The target is the molybdopterin synthase sulfur carrier subunit.

Target sequence: MPTPSTSEKNLAILYFASLAEQAGKDEETIRFNGDNLTELYQTLSAQYGFKLAQTKLAVAINHHITNWQTPLQDGDIVAFIPPVAGG

Starting minibinder: PINLAKTSRREQRRRFRMYAKQTITLGKIIGIFDPGRPLTGPEQEVVAEFRQLVANLEELRRRGLPEAERLLRRLYAQ

In silico complex, binder last:
Amino acid sequence: MPTPSTSEKNLAILYFASLAEQAGKDEETIRFNGDNLTELYQTLSAQYGFKLAQTKLAVAINHHITNWQTPLQDGDIVAFIPPVAGG
Amino acid sequence: PINLAKTSRREQRRRFRMYAKQTITLGKIIGIFDPGRPLTGPEQEVVAEFRQLVANLEELRRRGLPEAERLLRRLYAQ
Repeated sequence: MPTPSTSEKNLAILYFASLAEQAGKDEETIRFNGDNLTELYQTLSAQYGFKLAQTKLAVAINHHITNWQTPLQDGDIVAFIPPVAGG
Repeated sequence: PINLAKTSRREQRRRFRMYAKQTITLGKIIGIFDPGRPLTGPEQEVVAEFRQLVANLEELRRRGLPEAERLLRRLYAQ
């Protein structure tokens, strides 16, 4: 029986400001099924209780700000950057 | 903005460590960001927030926190 999750990836996640406070950490490595940044953020939001919608964030892959349609690759460093990251 | 005049030295150092990691990482992201397109609303806010973060570090430096000066030197050397 084929596994629907054959695209599992190791991702390093960087949390800034209020997201780091809500997650209780500023970084972690996770296993994630899929290549979609929106699904990733939704999964993490459900896990940690994030209140900010993705429309309020900048997102970066490997230190490059990108759009939410950019596919995830194994080993990616993903940063979720809310506007209050500096405060 | 944070009123640092009322913050203990222990709290100043803790906030500095938080700022240091976030500042270096954010400086890399913003320093290599190519706006070959208009910035989205959140992207504009992140750039403004980064500028505010640097301003907060400059204030810490003015108040004599030597770690802030070292962080600013690292940031500006990137």

Every structure and verdict below reflects how a prediction model sees the interface, and none comes from an experiment.

Mutant 1 makes Y19T, K28S and I32H in the binder. Tyr19 has no lasting target contact, Lys28 grazes the target's His63, and Ile32 rests against its His63 and His64. How does this compare with the start?

Prediction: It scores far below the start, which remains the current lead. The model cannot place the binder reliably. Ile32 has the most contact to lose, but no single change can be blamed.

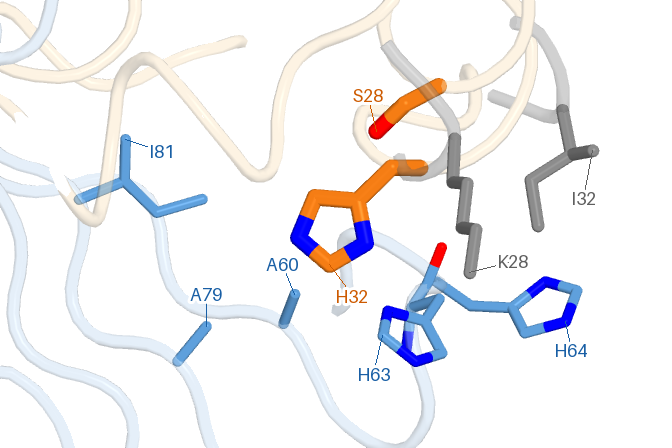
I32H and K28S are overlaid on the earlier pose near target His63 and His64, with old side chains gray, new ones orange and target residues blue. In every panel, a dashed line is a polar contact in that particular model; the text follows the consensus of the predictions, so the two can differ.

Mutant 2 combines Q22M, R37K and E43R. Gln22 lies against target Phe16, loop residue Arg37 brushes target Ile65 and Thr66, and Glu43 leans on that same Ile65. What follows?

Prediction: The mutant scores far below the current lead, with no dependable binding arrangement. Losing the amide at 22 or reversing the charge at 43 could be responsible.

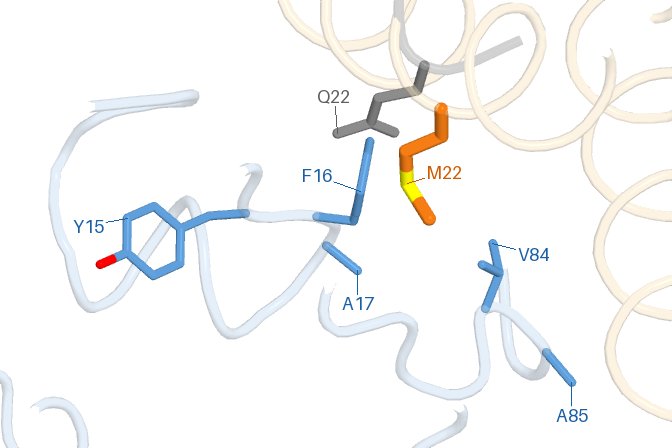
Q22M is shown with target Tyr15, Phe16 and Ala17.

Mutant 3 pairs I29K with E43P. Ile29, in the binder's first helix, touches target His63 and Ile65, and Glu43, in the second, also meets Ile65. How does the pair fare?

Prediction: It scores far below the current lead, and its position on the target is uncertain. Lysine brings charge to a hydrophobic contact and proline tends to disrupt helices, so either could hurt.

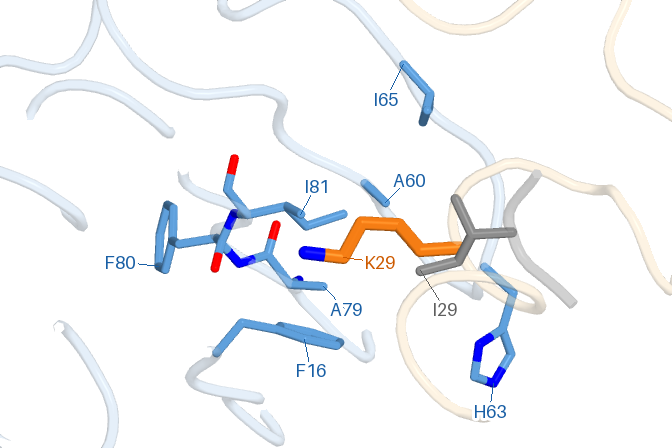
I29K is overlaid on the earlier pose near target Ala60, His63 and Ile65.

Mutant 4 carries I32N alone. What happens when the first-helix isoleucine beside the target's loop residues His63 and His64 becomes a small amide?

Prediction: This scores far above the start and becomes the current lead. Asn32 hydrogen bonds to the backbone of target His63 while staying against His64, which suggests that this loop suits a polar partner. The binder also shifts. Its Met18, Thr25 and Lys28 settle against target Asp26, Leu14 and His63, respectively, while Pro42 leaves target Lys56 and Leu57, and Glu49 leaves target Pro83.

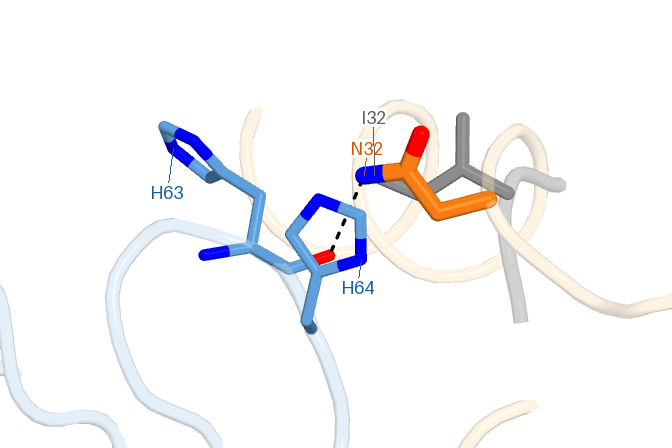
I32N is shown beside target His63 and His64.

Mutant 5 adds K28N, P42I and A48V. Lys28 now contacts target His63, Pro42 sits on target Ala58 and Ile65, and Ala48 only just reaches target Val84. Where does it land?

Prediction: It scores below the current lead. Asn28 keeps target His63 and Val48 meets target Val84, but Ile42 retains only target Ala58. The binder's Phe33, Glu43 and Val46 also lose target Ile65, which probably outweighs the added contact.

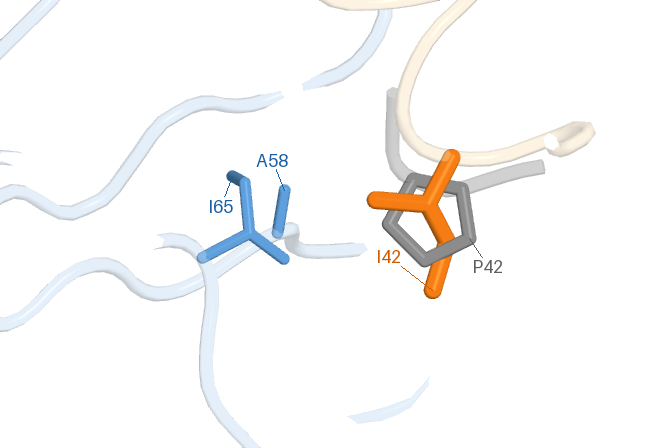
P42I is shown with target Ala58 and Ile65.

Mutant 6 makes E43W. What comes of putting a large aromatic ring where the second helix's glutamate meets target Ile65?

Prediction: The result scores far below the current lead. Trp43 still touches target Ile65, but the binder's Phe33 and Pro42 no longer do. The ring seems to disturb a patch that several side chains share.

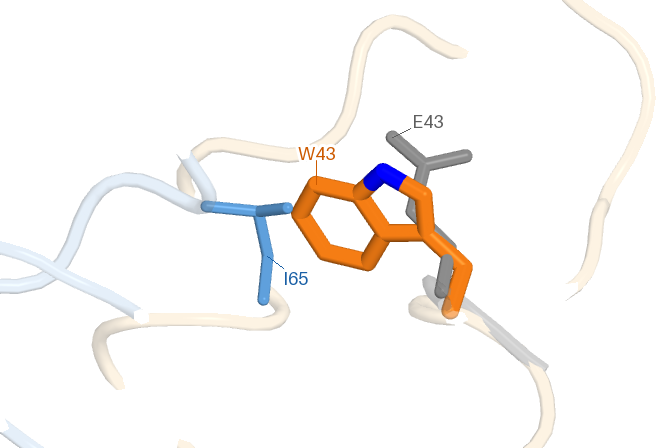
E43W is shown next to target Ile65.

Mutant 7 brings P42R and E49P to the second helix. Pro42 covers target Ala58 and Ile65, and Glu49 lies along target Ile81. What is the effect?

Prediction: It scores far below the current lead. Arg42 hydrogen bonds to the target backbone at Thr55 and Leu57, and Pro49 contacts target Val84, yet Phe33, Glu43 and Val46 all come off target Ile65. That loss, or helix distortion by Pro49, may cancel any benefit from the new bonds.

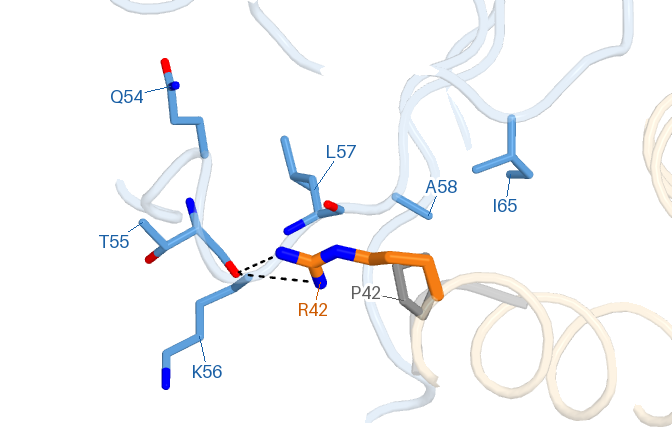
P42R is shown with target Thr55, Leu57, Ala58 and Ile65.

Mutant 8 introduces I29E, N32D and E43D. Ile29 nestles among target Ala60, His63 and Ile65, Asn32 bonds to the target's His63 backbone, and Glu43 touches target Ile65. How do these acidic replacements do?

Prediction: They score far below the current lead, and no convincing complex emerges. Burying a carboxylate at 29 is probably costly, and aspartate at 32 lacks asparagine's side-chain hydrogen bond donor, though the effects cannot be separated.

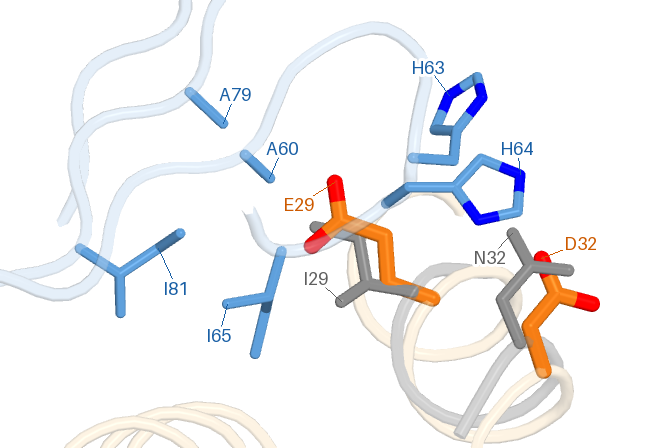
I29E and N32D are overlaid on the earlier pose near target Ala60, His63, His64 and Ile65.

Mutant 9 has E11Q, K21R and R37A. Glu11 and Arg37 make no consistent target contact, while Lys21 forms salt bridges from the first helix to target Asp26 and Glu27. Does the ranking move?

Prediction: It scores about level with the current lead, which stays. Arg21 preserves the salt bridges, so either positive side chain appears to serve. New contacts from Gln22 to target Asp26 and Gln52 to target Val84 bring no evident advantage.

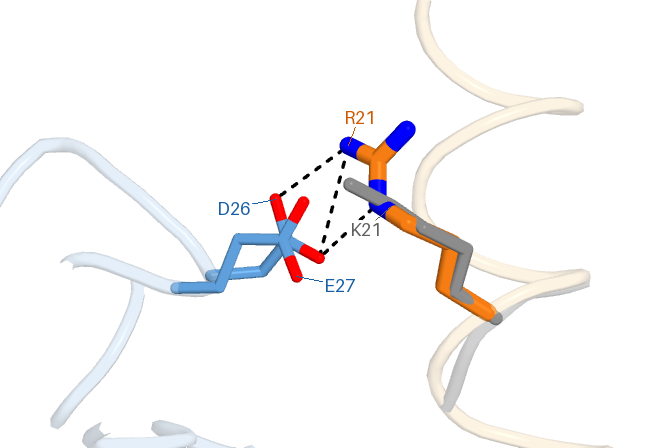
K21R is shown with target Asp26 and Glu27.

Mutant 10 makes A48L, enlarging a second-helix residue that skims target Val84. What does the extra bulk do?

Prediction: The mutant roughly ties with the current lead and is not kept. Leu48 still hardly reaches target Val84, and Val46 loses target Ile65. Position 48 probably lies too near the rim to contribute much.

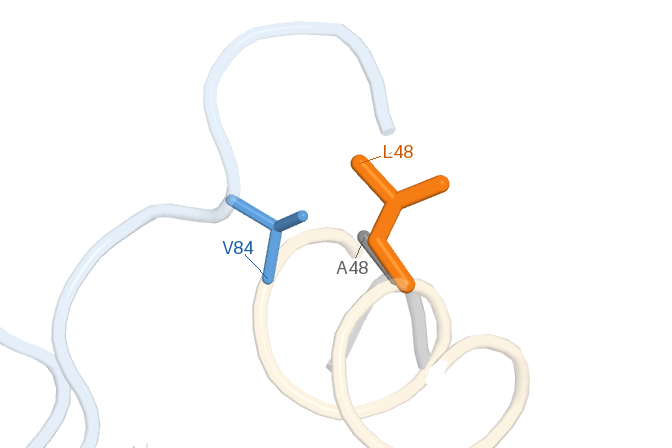
A48L is shown near target Val84.

Mutant 11 makes L26W. Leu26, in the first helix, presses against the target's hydrophobic Phe16 and Ile81. How does tryptophan compare?

Prediction: It scores far below the current lead. Trp26 keeps those partners, but Gln22 loses a hydrogen bond to the backbone of target Tyr15. Target Asp26 loses Met18 and trades its salt bridge with Lys21 for simple contact. Although Glu45 gains target Val84, the bulky ring likely nudges the first helix out of place.

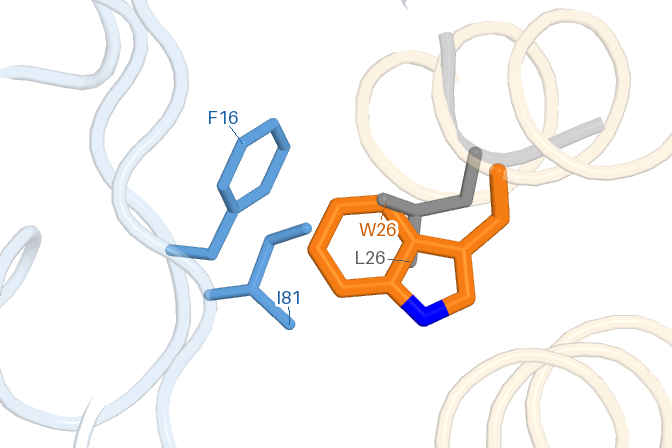
L26W is shown with target Phe16 and Ile81.

Mutant 12 makes T25L. Thr25, also in the first helix, contacts target Leu14 and Phe16. What happens with a longer, wholly nonpolar side chain?

Prediction: This one scores far below the current lead. Leu25 holds target Leu14 but not Phe16, and the binder's Pro42 and Glu43 part from target Ile65. Compact shape apparently matters more here than added hydrophobicity.

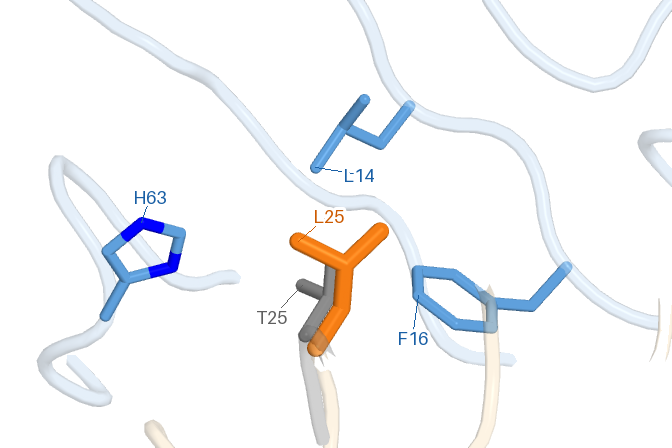
T25L is shown with target Leu14, Phe16 and His63.

Mutant 13 combines K21Q, I29L and E49A. Lys21 pairs with target Asp26 and Glu27, Ile29 meets target Ala60, His63 and Ile65, and Glu49 touches target Ile81. How does it rank?

Prediction: It scores far below the current lead. Gln21 offers only a hydrogen bond to target Glu27, and Ala49 scarcely reaches target Ile81 and Val84. Leu29 adds target His64 and Gln52 gains target Val84, but the lost salt bridges and shortened side chain at 49 may count for more.

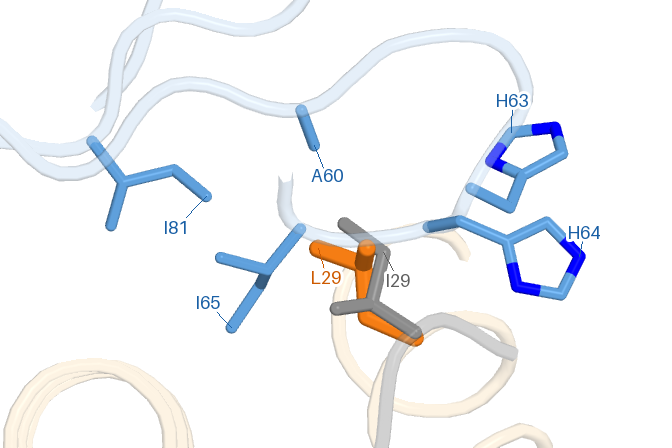
I29L is shown among target Ala60, His63, His64 and Ile65.

Mutant 14 carries K28Q, I29V and F33Y. Lys28 rests on target His63, Ile29 spans target Ala60, His63 and Ile65, and loop residue Phe33 shares Ile65. What do these modest changes yield?

Prediction: Together they score far below the current lead. Gln28 gains a hydrogen bond to target His63 and Tyr33 keeps target Ile65, but Val29 misses target Ala60 and Pro42 slips off Ile65. Underfilling the space at 29 is one plausible cause.

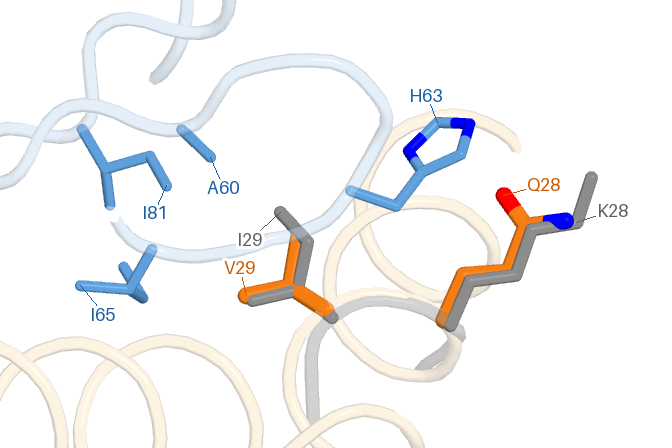
I29V and K28Q are shown with target Ala60, His63 and Ile65.

Mutant 15 joins K21R, E45I and E49M. Lys21 bridges to target Asp26 and Glu27, while the second helix's Glu45 and Glu49 lie against target Pro83 and Ile81, respectively. What is the outcome?

Prediction: It scores above the current lead and replaces it. Arg21 keeps the salt bridges, Ile45 contacts target Ala58 and Ile81, and Met49 reaches across target Phe16, Ala17, Ile81, Pro82 and Val84. Asn32 also gains a hydrogen bond to target His64. Nonpolar side chains probably suit this greasy surface better than glutamates, although no change is tested alone.

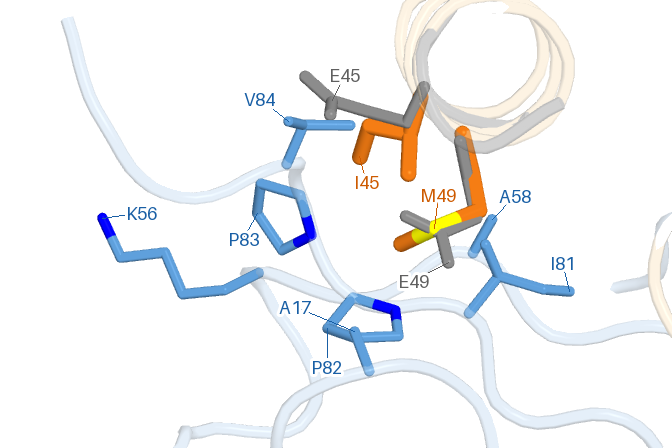
E49M and E45I are shown with target Ala17, Ala58, Ile81, Pro82, Pro83 and Val84.

Mutant 16 makes T7L, at a binder loop position with no persistent target contact. Does it matter?

Prediction: It scores about the same as the current lead and is not carried forward. Leu7 finds no stable partner on the target either, which likely explains the tie.

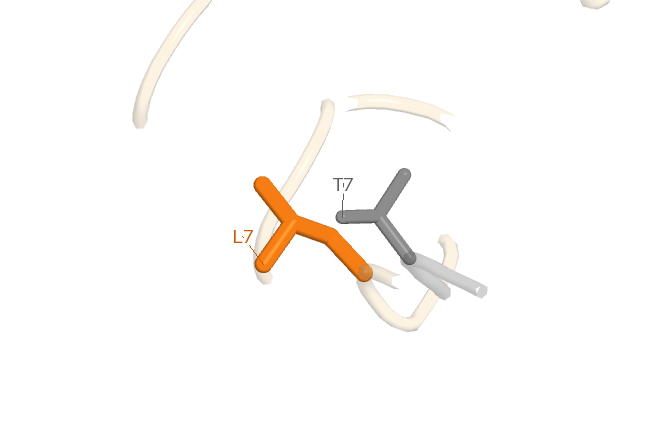
T7L is shown with no target residue close enough to draw.

Mutant 17 pairs R63L in the binder's second helix with L71F in its third. Neither original residue steadily touches the target. How does this mutant do?

Prediction: It scores above the current lead, and both changes are kept. The binder's Leu63 and Phe71 also lack steady target contacts, so the interface does not explain the gain. An effect on the binder's own fold is possible.

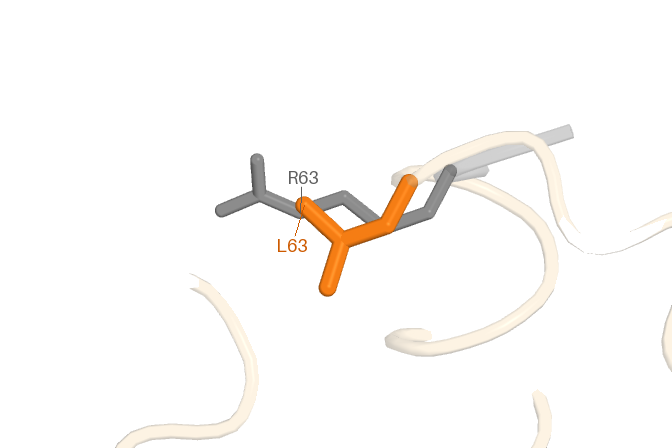
R63L is shown with no target residue within drawing range.

Mutant 18 makes L26P, K28R and I45M. Leu26 contacts target Phe16 and Ile81, Lys28 meets target His63, and Ile45 sits on target Ala58 and Ile81. Where does it rank?

Prediction: The mutant scores far below the current lead. Arg28 adds a hydrogen bond to target His63, and Met45 spreads over target Leu57, Ala58, Pro82 and Pro83. However, neither Pro26 nor Met45 holds target Ile81, and the binder's Leu53 loses target Phe16. Proline within the first helix is a likely contributor.

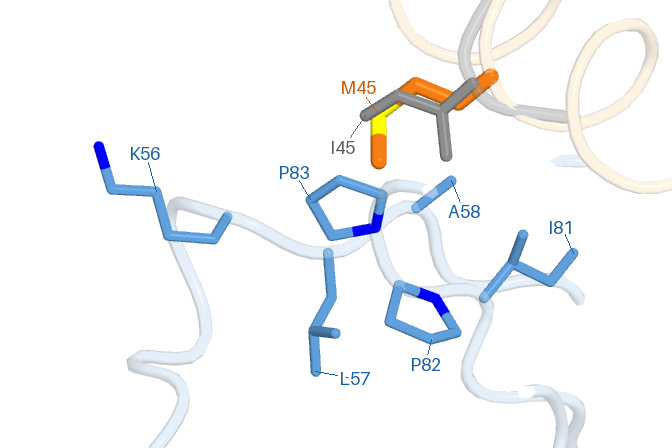
I45M is shown with target Leu57, Ala58, Ile81, Pro82 and Pro83.

Mutant 19 combines E43F and V46Y. Glu43 and Val46 both meet target Ile65 from the second helix. How do aromatic replacements fare?

Prediction: They score far below the current lead, and the model finds no trustworthy placement. Crowding around target Ile65 would fit the earlier E43W result, though either change could be at fault.

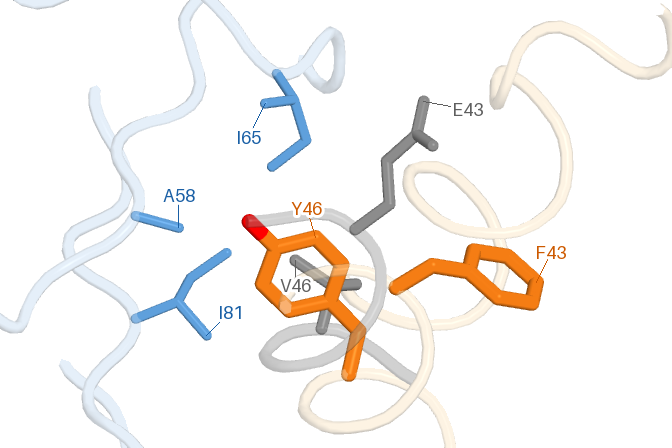
V46Y and E43F are shown with target Ala58, Ile65 and Ile81.

The best design overall is mutant 17, which carries K21R, I32N, E45I, E49M, R63L and L71F. It scores far above the start, and its interface is predicted with confidence.

Final sequence: PINLAKTSRREQRRRFRMYARQTITLGKIIGNFDPGRPLTGPEQIVVAMFRQLVANLEELRRLGLPEAERFLRRLYAQ

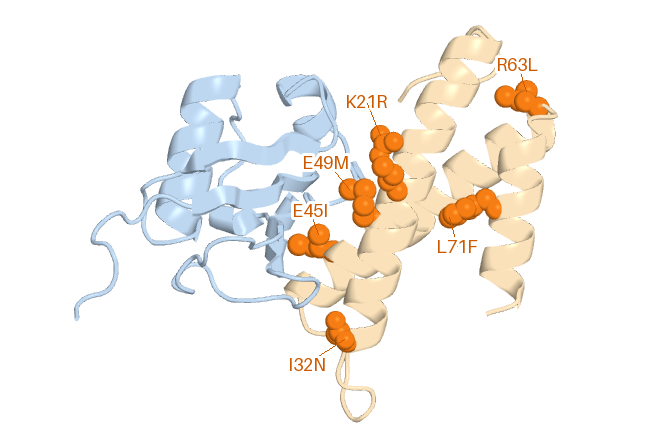
The final complex is shown with the target pale blue, the binder pale orange and side chains that differ from the start as orange spheres.

The predictions favor a closely fitted hydrophobic center with polar contacts at its edges. In the binder's first helix, that means compact Thr25 against target Leu14 and Phe16, Leu26 against target Phe16 and Ile81, and Ile29 among target Ala60, His63 and Ile65. In the second helix, nonpolar Ile45 and Met49, introduced together, cover the surface around target Ile81. The binder's Phe33, Pro42, Glu43 and Val46 surround target Ile65, and losing several of these contacts repeatedly accompanies a poorer result.

At the edges, the best supported choice is Asn32, a neutral amide that bonds to the backbone of target His63. The predictions also favor lysine or arginine at binder position 21, facing target Asp26 and Glu27. The final model further includes a hydrogen bond from Gln22 to the backbone of target Tyr15 and a salt bridge from Arg15 to target Glu21.

The clearest things to avoid are the bulkier side chains tried at binder positions 25, 26 and 43, each of which scores far lower on its own. New prolines in the contacting helices and charge at 29 also look unfavorable, although they appear only alongside other changes.